The surface in question, on a bacterial lactaldehyde dehydrogenase, poses a problem of mixed chemistry. Nonpolar side chains lie among acidic and basic ones, across strands, loops and helices. A binder has to cover the greasy parts without stranding charges or backbone groups away from water. The binder here is a nanobody, and both chains are numbered sequentially, without an antibody numbering scheme. All structures and binding effects described are computed, and none has been measured.

Target sequence: MDSLLPGRVKAWIDVINPATEEVISRIPDGSADDARKAIDAAERAQADWEALPAIQRAGWLRKIAAGIRERASEISALIVAEGGKIQQLAEVEVAFTADYLDYMAEWARRYEGEIIQSDRPGENILLFKRALGVTTGILPWNFPFFLIARKLGPALLTGNTIVIKPSEFTPNNAIAFAKIVDEIGLPKGVFNLVLGRGETVGQELAGNPKVALVSMTGSVGGGGEDHGRRREEHYQSVPGAGR

Starting nanobody: QVQLQESGGGLVQAGGSLRLSCAASGGTFSLDYMAWFRQAPGKAREFAAGIFLYSPITDYEDSVKGRFTISRDNAKNTMYLQMNSLKPEDTAVYYCAAASLSSIRDVSDDKSYSYWGKGTQVTVSS

Predicted complex (target, then binder):
């Protein structure tokens, strides 16, 4: 990563508490090149990640869930501050996120064995035989933390790597998620975070030819360009992942 | 408490190279951004390079672009500055600095940073 002419870290995005209208932090305004770098890192990691047994990939999901629970109060406070959600709803979202990752981890035996009976069926076993590759997730602001897990859980369990772009209105909870992933030592490139705007980072994550699957959940208030890619949300992965 | 420790400074001939290291320890979960500042004798401390810890975003002062490369090794909790093609005007004390995004108003403003190392001297002889 040599000299980057457009390394416009000085171009920053204010993160605003919608209830007080105060700036609570600033994040880098990432470029399409930053998104390409994250996609390349995901591509480099994918083969080794897929090569792990599904039970080992599930163990990583459980470690993330444990890290989330350890830091639940801090994460809830971030969601309240940047998203304007009431405290109780933020706490429920954080708890449900951790529970969802543990739930995803339980599918490891079904994925590997494909013959092994589950307590709750609803599966597409053919999807478990091969990863798709690099996936990207472009997130809205309304369930900023849970939607990370909803995209990451199935992707990682089935041997894919992922690049996440949080909404620039609610990015700090996703940074906290990335810190947890880093703290537990998830292999480099399996999870990647890119900060920036939909028109730059988001468009690159949606259109880059190395991306096997784009997952977008759009709520752009009646006019966003993300709307057209939403129906590519994918049923190829673990049952129950839904939209 | 976050502690930052620089190493790798020294004397080098013009055109040479040095690699600075900054090891972070303590409560590093609060950190989002790390940077190198430098202070030449009789001058204000100035930003040289910075790195966002959780995505591939770096920033460089114009005078060092193409010659300096900032990087991080997550396993060692250490930030590096590879300095190539050194010039006498690069002579300075180099400081490692760290901040959360909530305190950053401008990455080049040293008042944005809450944690500082003691500095390491880099001397480039002509």
């Amino acid at each position: 990563m040599d000299s980057l002419l457009p390394g416009r870290v000085k171009a920053w995005i204010d993160v605003i508490n919608p209830a007080t209208e105060e700036v609570i932090s600033r994040i880098p305004d990432g470029s399409a090149d930053d998104a390409r770098k994250a996609i390349d890192a995901a591509e480099r990691a994918q083969a080794d990640w897929e090569a792990l047994p599904a039970i080992q990939r599930a163990g990583w999901l459980r470690k993330i869930a444990a890290g989330i629970r350890e830091r639940a109060s801090e994460i809830s406070a971030l969601i309240v501050a940047e998203g304007g959600k009431i405290q109780q709803l933020a706490e429920v979202e954080v708890a449900f996120t951790a529970d969802y990752l543990d739930y995803m981890a339980e599918w490891a035996r079904r994925y590997e064995g494909e013959i092994i009976q589950s307590d709750r069926p609803g599966e597409n076993i053919l999807l478990f035989k091969r990863a798709l590759g690099v996936t990207t997730g472009i997130l809205p602001w309304n369930f900023p933390f849970f939607l990370i897990a909803r995209k990451l859980g199935p992707a990682l369990l089935t041997g894919n790597t992922i690049v996440i772009k949080p909404s620039e209105f609610t990015p700090n909870n996703a940074i906290a998620f990335a810190k947890i992933v880093d703290e537990i030592g998830l292999p480099k490139g399996v999870f990647n975070l890119v900060l920036g705007r939909g028109e730059t980072v988001g468009q690159e994550l949606a259109g880059n030819p190395k991306v096997a699957l784009v997952s977008m959940t759009g709520s752009v208030g009646g006019g966003g360009e993300d709307h057209g890619r939403r129906r590519e949300e994918h049923y190829q992965s673990v049952p129950g992942a839904g939209r | 408490q976050v502690q930052l420790q620089e190493s790798g400074g020294g004397l080098v001939q013009a055109g040479g190279s040095l690699r600075l290291s900054c090891a972070a320890s303590g409560g590093t979960f609060s950190l989002d951004y790390m940077a190198w500042f430098r202070q030449a004798p009789g001058k204000a401390r100035e930003f040289a390079a910075g790195i966002f810890l959780y995505s591939p975003i770096t920033d460089y002062e114009d005078s060092v672009k193409g010659r300096f490369t900032i990087s991080r090794d997550n396993a060692k909790n250490t930030m590096y500055l590879q300095m190539n093609s050194l010039k006498p005007e690069d002579t300075a004390v180099y400081y490692c600095a760290a901040a959360s995004l909530s305190s950053i108003r401008d990455v080049s403003d040293d008042k944005s940073y809450s944690y500082w190392g003691k500095g390491t001297q880099v001397t480039v002889s002509s």

## Step 1: position 104

The first mutation is I to Y at position 104, in CDR3. The isoleucine packs against the target's W12 and hydrogen-bonds through its backbone to R26. Tyrosine leaves the predicted hold on the target far looser than that of the starting design. No reliable bound arrangement emerges, perhaps because the ring cannot fit where the smaller side chain sits.

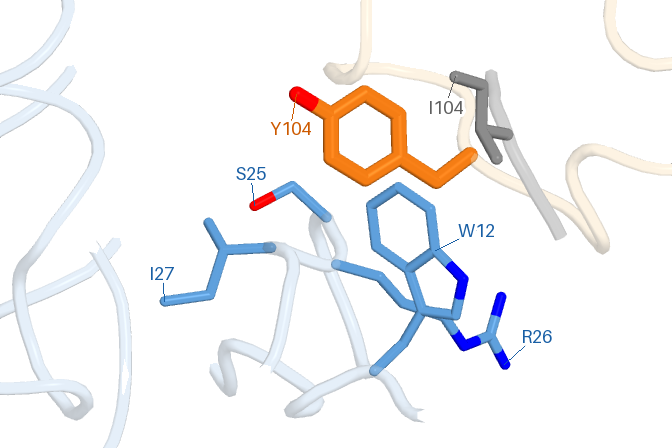
I to Y at position 104 beside W12, S25, R26 and I27, with the old side chain gray, the new one orange and target residues blue. Dashes in these pictures mark polar contacts in a single prediction; only those that persist from model to model count as bonds in the text.

## Step 2: positions 55 and 102

S to N at position 55 (CDR2) accompanies S to F at position 102 (CDR3). The serines only graze the target, the first at L193 and V194, the second at I24 and S25. Predicted recognition is poorer.

N55 hydrogen-bonds to the target's L193 backbone, and F102 packs against I24, S25, L78 and N172. However, the binder's D59 and V107 lose V9, and its I104 loses W12. The new contacts may come at the expense of existing ones, though this step cannot say which mutation is responsible.

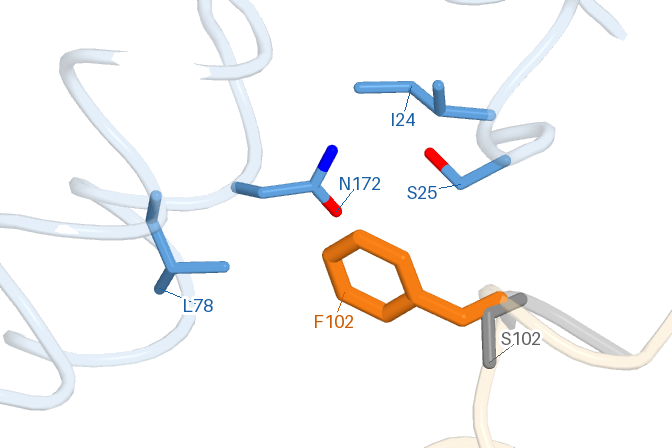
S to F at position 102, with the target's I24, S25, L78 and N172.

## Step 3: position 111

With K to R at position 111, a CDR3 site lacking any stable target contact, the binder likely ranks alongside the starting design. Arginine finds no partner either, which fits a neutral exchange, although the binder's F29 gains contact with the target's E183.

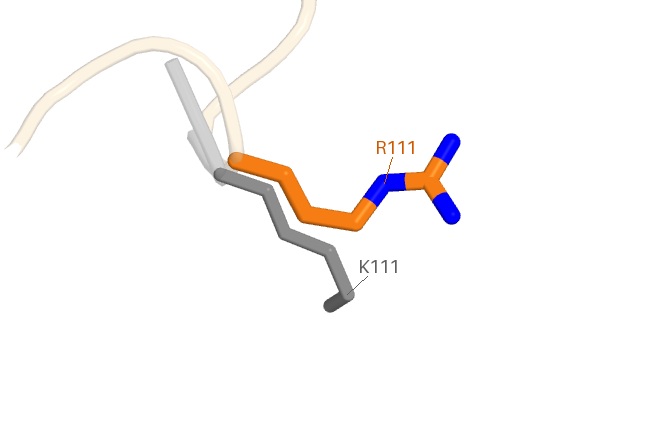
K to R at position 111, with no target residue near enough to draw.

## Step 4: position 31

L to D at position 31 replaces a CDR1 leucine that just brushes the target's K179. The modelled hold is far looser, and no dependable complex is obtained. So light a contact does not explain the loss; the leucine may instead support the shape of its own loop.

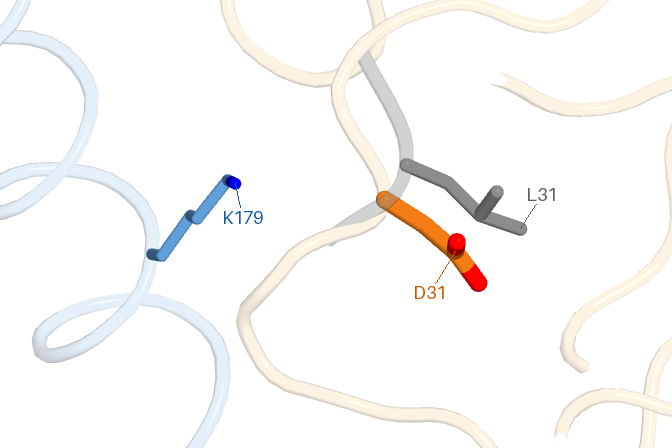
L to D at position 31, near the target's K179.

## Step 5: position 102

S to F at position 102 now comes alone, replacing the serine that grazes the target's I24 and S25. Predicted recognition is intact.

The ring again reaches I24, S25, L78 and N172, while the binder's D59 and V107 again lose V9, so gains and losses may cancel. The decline in step 2 therefore seems to require N55, by itself or in combination. The starting design remains the best so far.

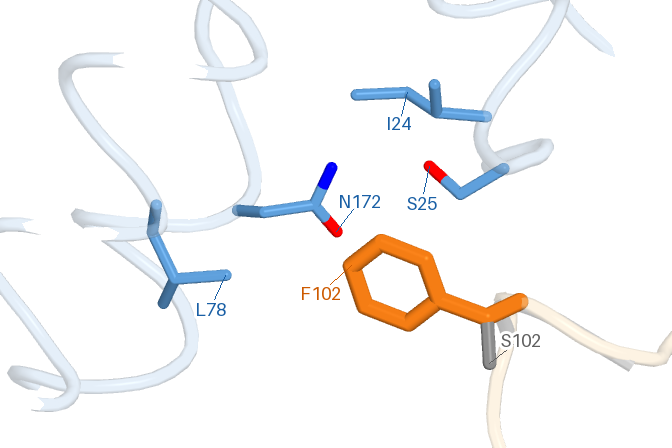
S to F at position 102, among the target's I24, S25, L78 and N172.

## Step 6: positions 29 and 103

F to W at position 29 is paired with S to R at position 103. The CDR1 phenylalanine packs against the target's R71 and K179, with a backbone hydrogen bond to K179; the CDR3 serine has no lasting contact. This binder likely ranks far above the starting design, and both mutations are carried forward.

W29 keeps those contacts and adds A176, I180 and E183, although the binder's V107 loses V9. R103 makes no steady contact. The larger ring plausibly covers more of the helical surface, but neither mutation is tested alone.

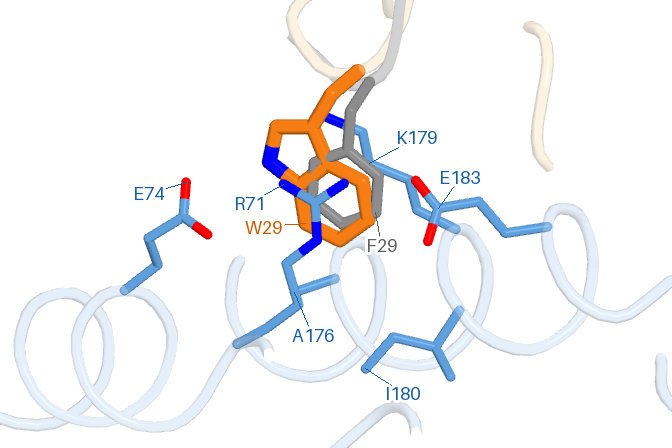
F to W at position 29, with the target's R71, E74, A176, K179, I180 and E183.

## Step 7: position 32

D to E at position 32 lengthens a CDR1 side chain that forms a salt bridge with the target's K179. The predicted hold is tighter than in the best design so far, and the mutation is kept. Glutamate retains the bridge and also packs against I175 and K179. Its extra methylene probably adds nonpolar contact while preserving the charge pair.

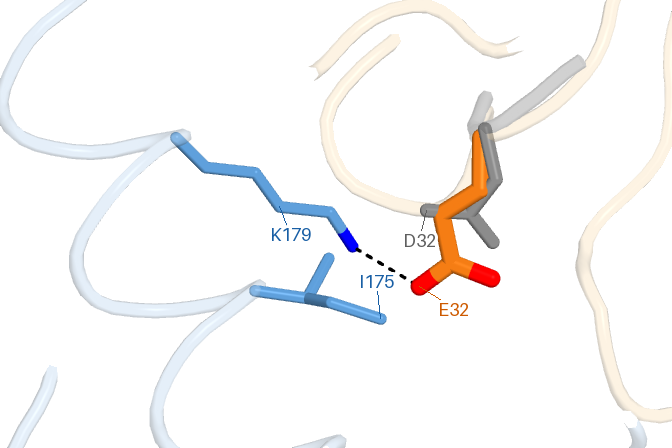
D to E at position 32, beside the target's I175 and K179.

## Step 8: position 102

In the variant with S to T at position 102, where serine skims the target's I24 and S25, modelled recognition is unchanged. Threonine touches the same pair just as lightly, and the binder's E32 loses its packing on I175. The added methyl seems to offer little, and serine stays.

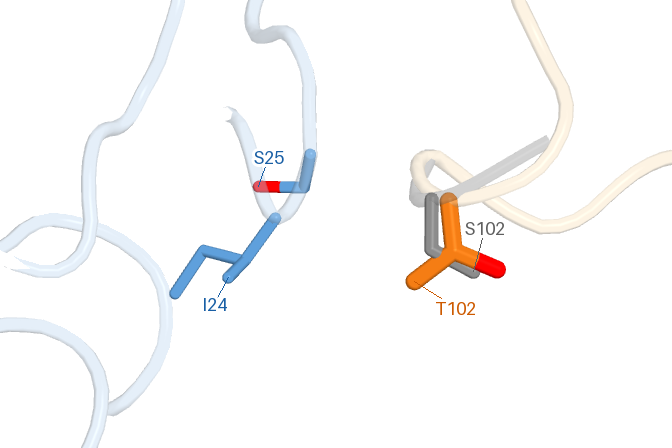
S to T at position 102, near the target's I24 and S25.

## Step 9: positions 32 and 56

E to W at position 32 comes with P to K at position 56. The glutamate packs on the target's I175 and bridges to K179, while the CDR2 proline rests against K37. The binder likely ranks far below the best design so far.

No convincing complex is found. Tryptophan cannot form the salt bridge, and the new lysine may be repelled by K37; either could account for the result.

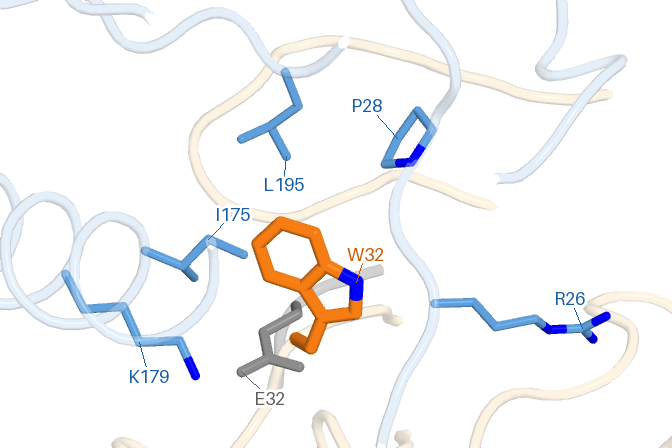
E to W at position 32, with the target's R26, P28, I175, K179 and L195.

## Step 10: position 101

L to W at position 101 alters a CDR3 residue that packs against the target's W12, R26 and I27 and shares a backbone-to-backbone hydrogen bond with R26. The computed hold is far looser.

Tryptophan touches I27 and P28 but gives up W12 and R26, including the backbone bond. Elsewhere, the binder's S55 gains a hydrogen bond to the L193 backbone and its E32 loses I175. The bulky ring probably pushes the loop off the target's strand.

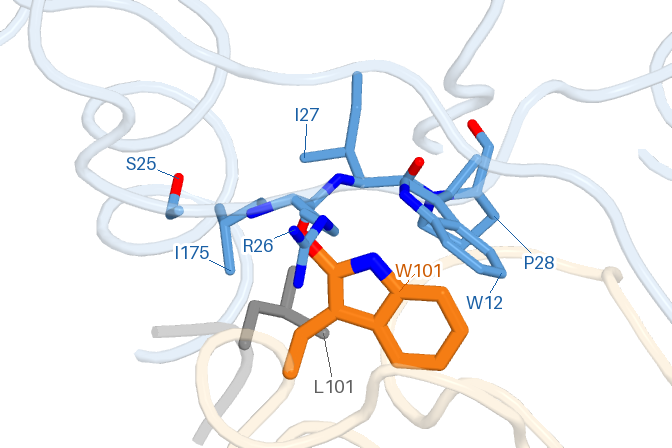
L to W at position 101, with the target's W12, S25, R26, I27, P28 and I175.

## Step 11: position 29

W to T at position 29 replaces the ring that, in the best design so far, lies against the target's R71, E74, K179, I180 and E183. Predicted recognition is much poorer.

Threonine keeps only the backbone hydrogen bond to K179, and the binder's E32 loses I175. Taken with step 6, this suggests that the position contributes through the area its side chain covers.

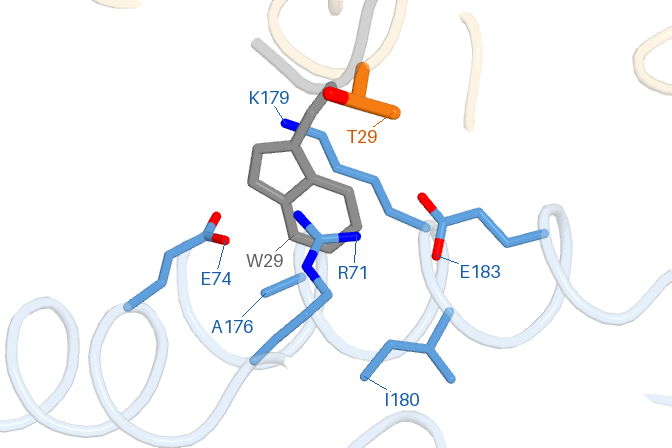
W to T at position 29, with the target's R71, E74, A176, K179, I180 and E183.

## Step 12: position 111

With K to Y at position 111, where lysine has no persistent target partner, the binder likely ranks level with the best design so far. Tyrosine also makes no stable contact and is not adopted. Tolerance of both arginine and tyrosine fits a position outside the interface.

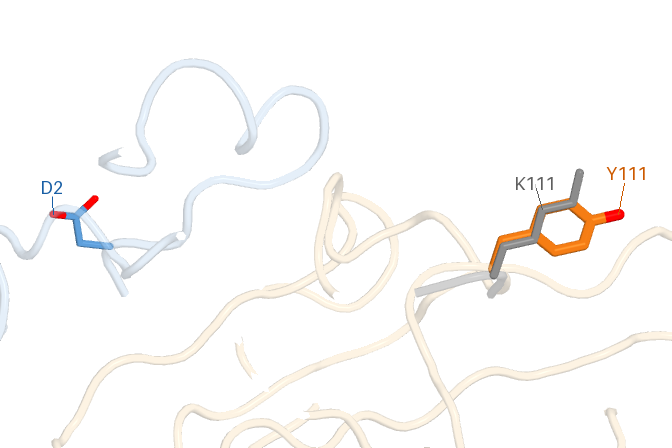
K to Y at position 111, with the target's D2.

## Step 13: positions 102 and 107

S to L at position 102 is combined with V to Y at position 107, both in CDR3. The serine grazes the target's I24 and S25, and the valine packs on W12. The predicted hold is much looser.

L102 still only grazes its neighbours, while Y107 packs on K10 and W12. The binder's S55 gains a bond to the L193 backbone, and its E32 loses I175. Since position 102 tolerates phenylalanine and threonine, crowding by tyrosine is the likelier cause, though it is not isolated.

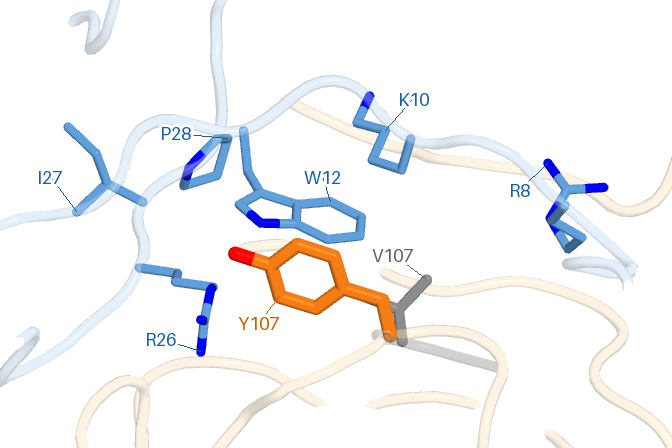
V to Y at position 107, with the target's R8, K10, W12, R26, I27 and P28.

## Step 14: position 32

E to L at position 32 exchanges the glutamate that contacts the target's I175 and bridges to K179. Modelled recognition is far poorer, with no trustworthy bound arrangement. Leucine offers nonpolar surface but no charge. Of the residues tried here, only the acids yield a credible complex, suggesting that the salt bridge is central.

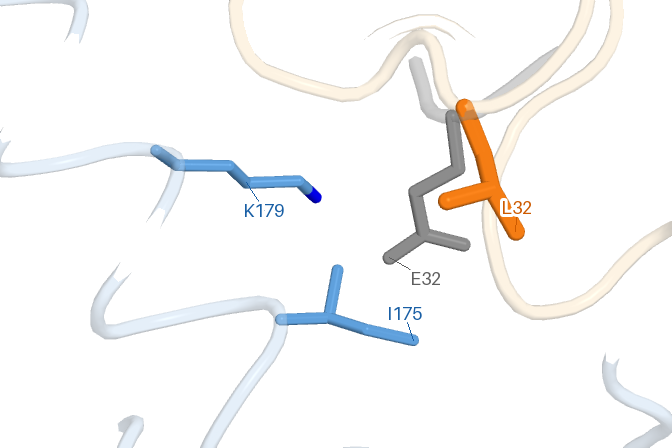
E to L at position 32, beside the target's I175 and K179.

## Step 15: position 54

Y to W at position 54 enlarges a CDR2 ring packed against the target's A178, K179 and D182. The binder likely ranks far below the best design so far.

Tryptophan keeps those contacts and adds I175, which the binder's E32 loses. The binder's F47 also reaches V9, and its S55 and D59 bond to the backbones of L193 and K10. These gains do not explain the decline, although the ring may intrude on E32.

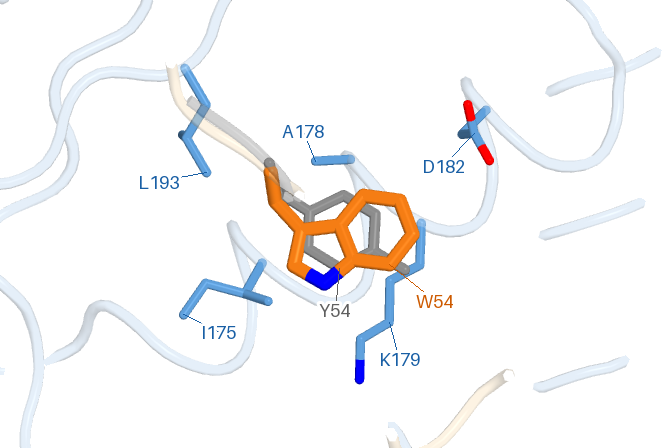
Y to W at position 54, with the target's I175, A178, K179, D182 and L193.

## Step 16: position 30

S to L at position 30, where the CDR1 serine lightly touches the target's K179, leaves the predicted hold as it was. Leucine makes equally little contact, probably because it lies at the rim, although the binder's R105 now packs on the target's R26. Serine is retained.

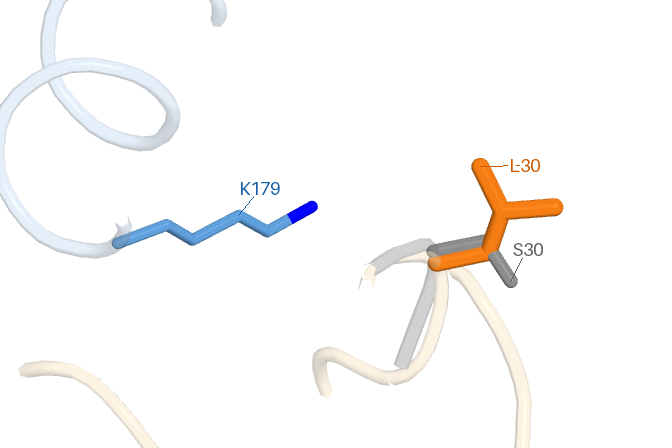
S to L at position 30, near the target's K179.

## Step 17: position 56

P to D at position 56 replaces the proline resting on the target's K37. Predicted recognition is better, and the mutation is kept.

Aspartate only brushes the target's D34, while the binder's framework residues F47 and E61 gain contacts with V9 and G7. The local contacts do not explain the improvement. Removing proline may let the loop resettle, or the acid may suit the nearby K37, although no salt bridge is seen.

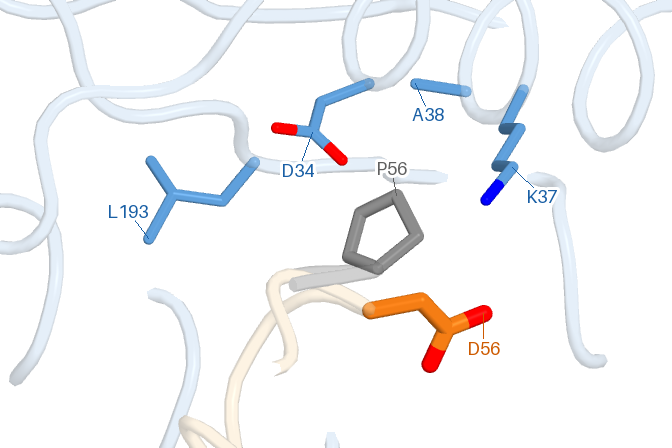
P to D at position 56, with the target's D34, K37, A38 and L193.

## What the target asks of a binder

The best design overall carries F to W at position 29, D to E at position 32, P to D at position 56 and S to R at position 103. It is predicted to bind far better than the starting nanobody, with a confidently modelled interface.

Final nanobody: QVQLQESGGGLVQAGGSLRLSCAASGGTWSLEYMAWFRQAPGKAREFAAGIFLYSDITDYEDSVKGRFTISRDNAKNTMYLQMNSLKPEDTAVYYCAAASLSRIRDVSDDKSYSYWGKGTQVTVSS

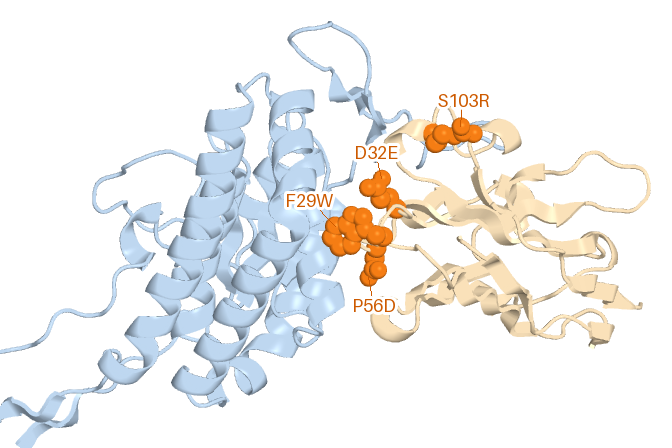
The final complex, with the target pale blue, the binder pale orange and side chains that differ from the start as orange spheres.

On the helical side, the predictions favor a binder that surrounds the target's K179: a large aromatic at position 29 reaching toward R71 and I180, an acid at 32, preferably glutamate, and tyrosine rather than tryptophan at 54. Near the target's W12 and R26, they favor aliphatic side chains at binder positions 101, 104 and probably 107, with the backbone hydrogen bonds to R26 preserved. Leucine is preferred to aspartate at 31, and aspartate to proline at 56, for less certain reasons. Positions 30, 102 and 111 tolerate the single substitutions tried, without gain.

The predictions disfavor removing the charge at 32, shrinking the side chain at 29, and placing large rings where CDR3 already fits against W12, even when those rings make new contacts of their own.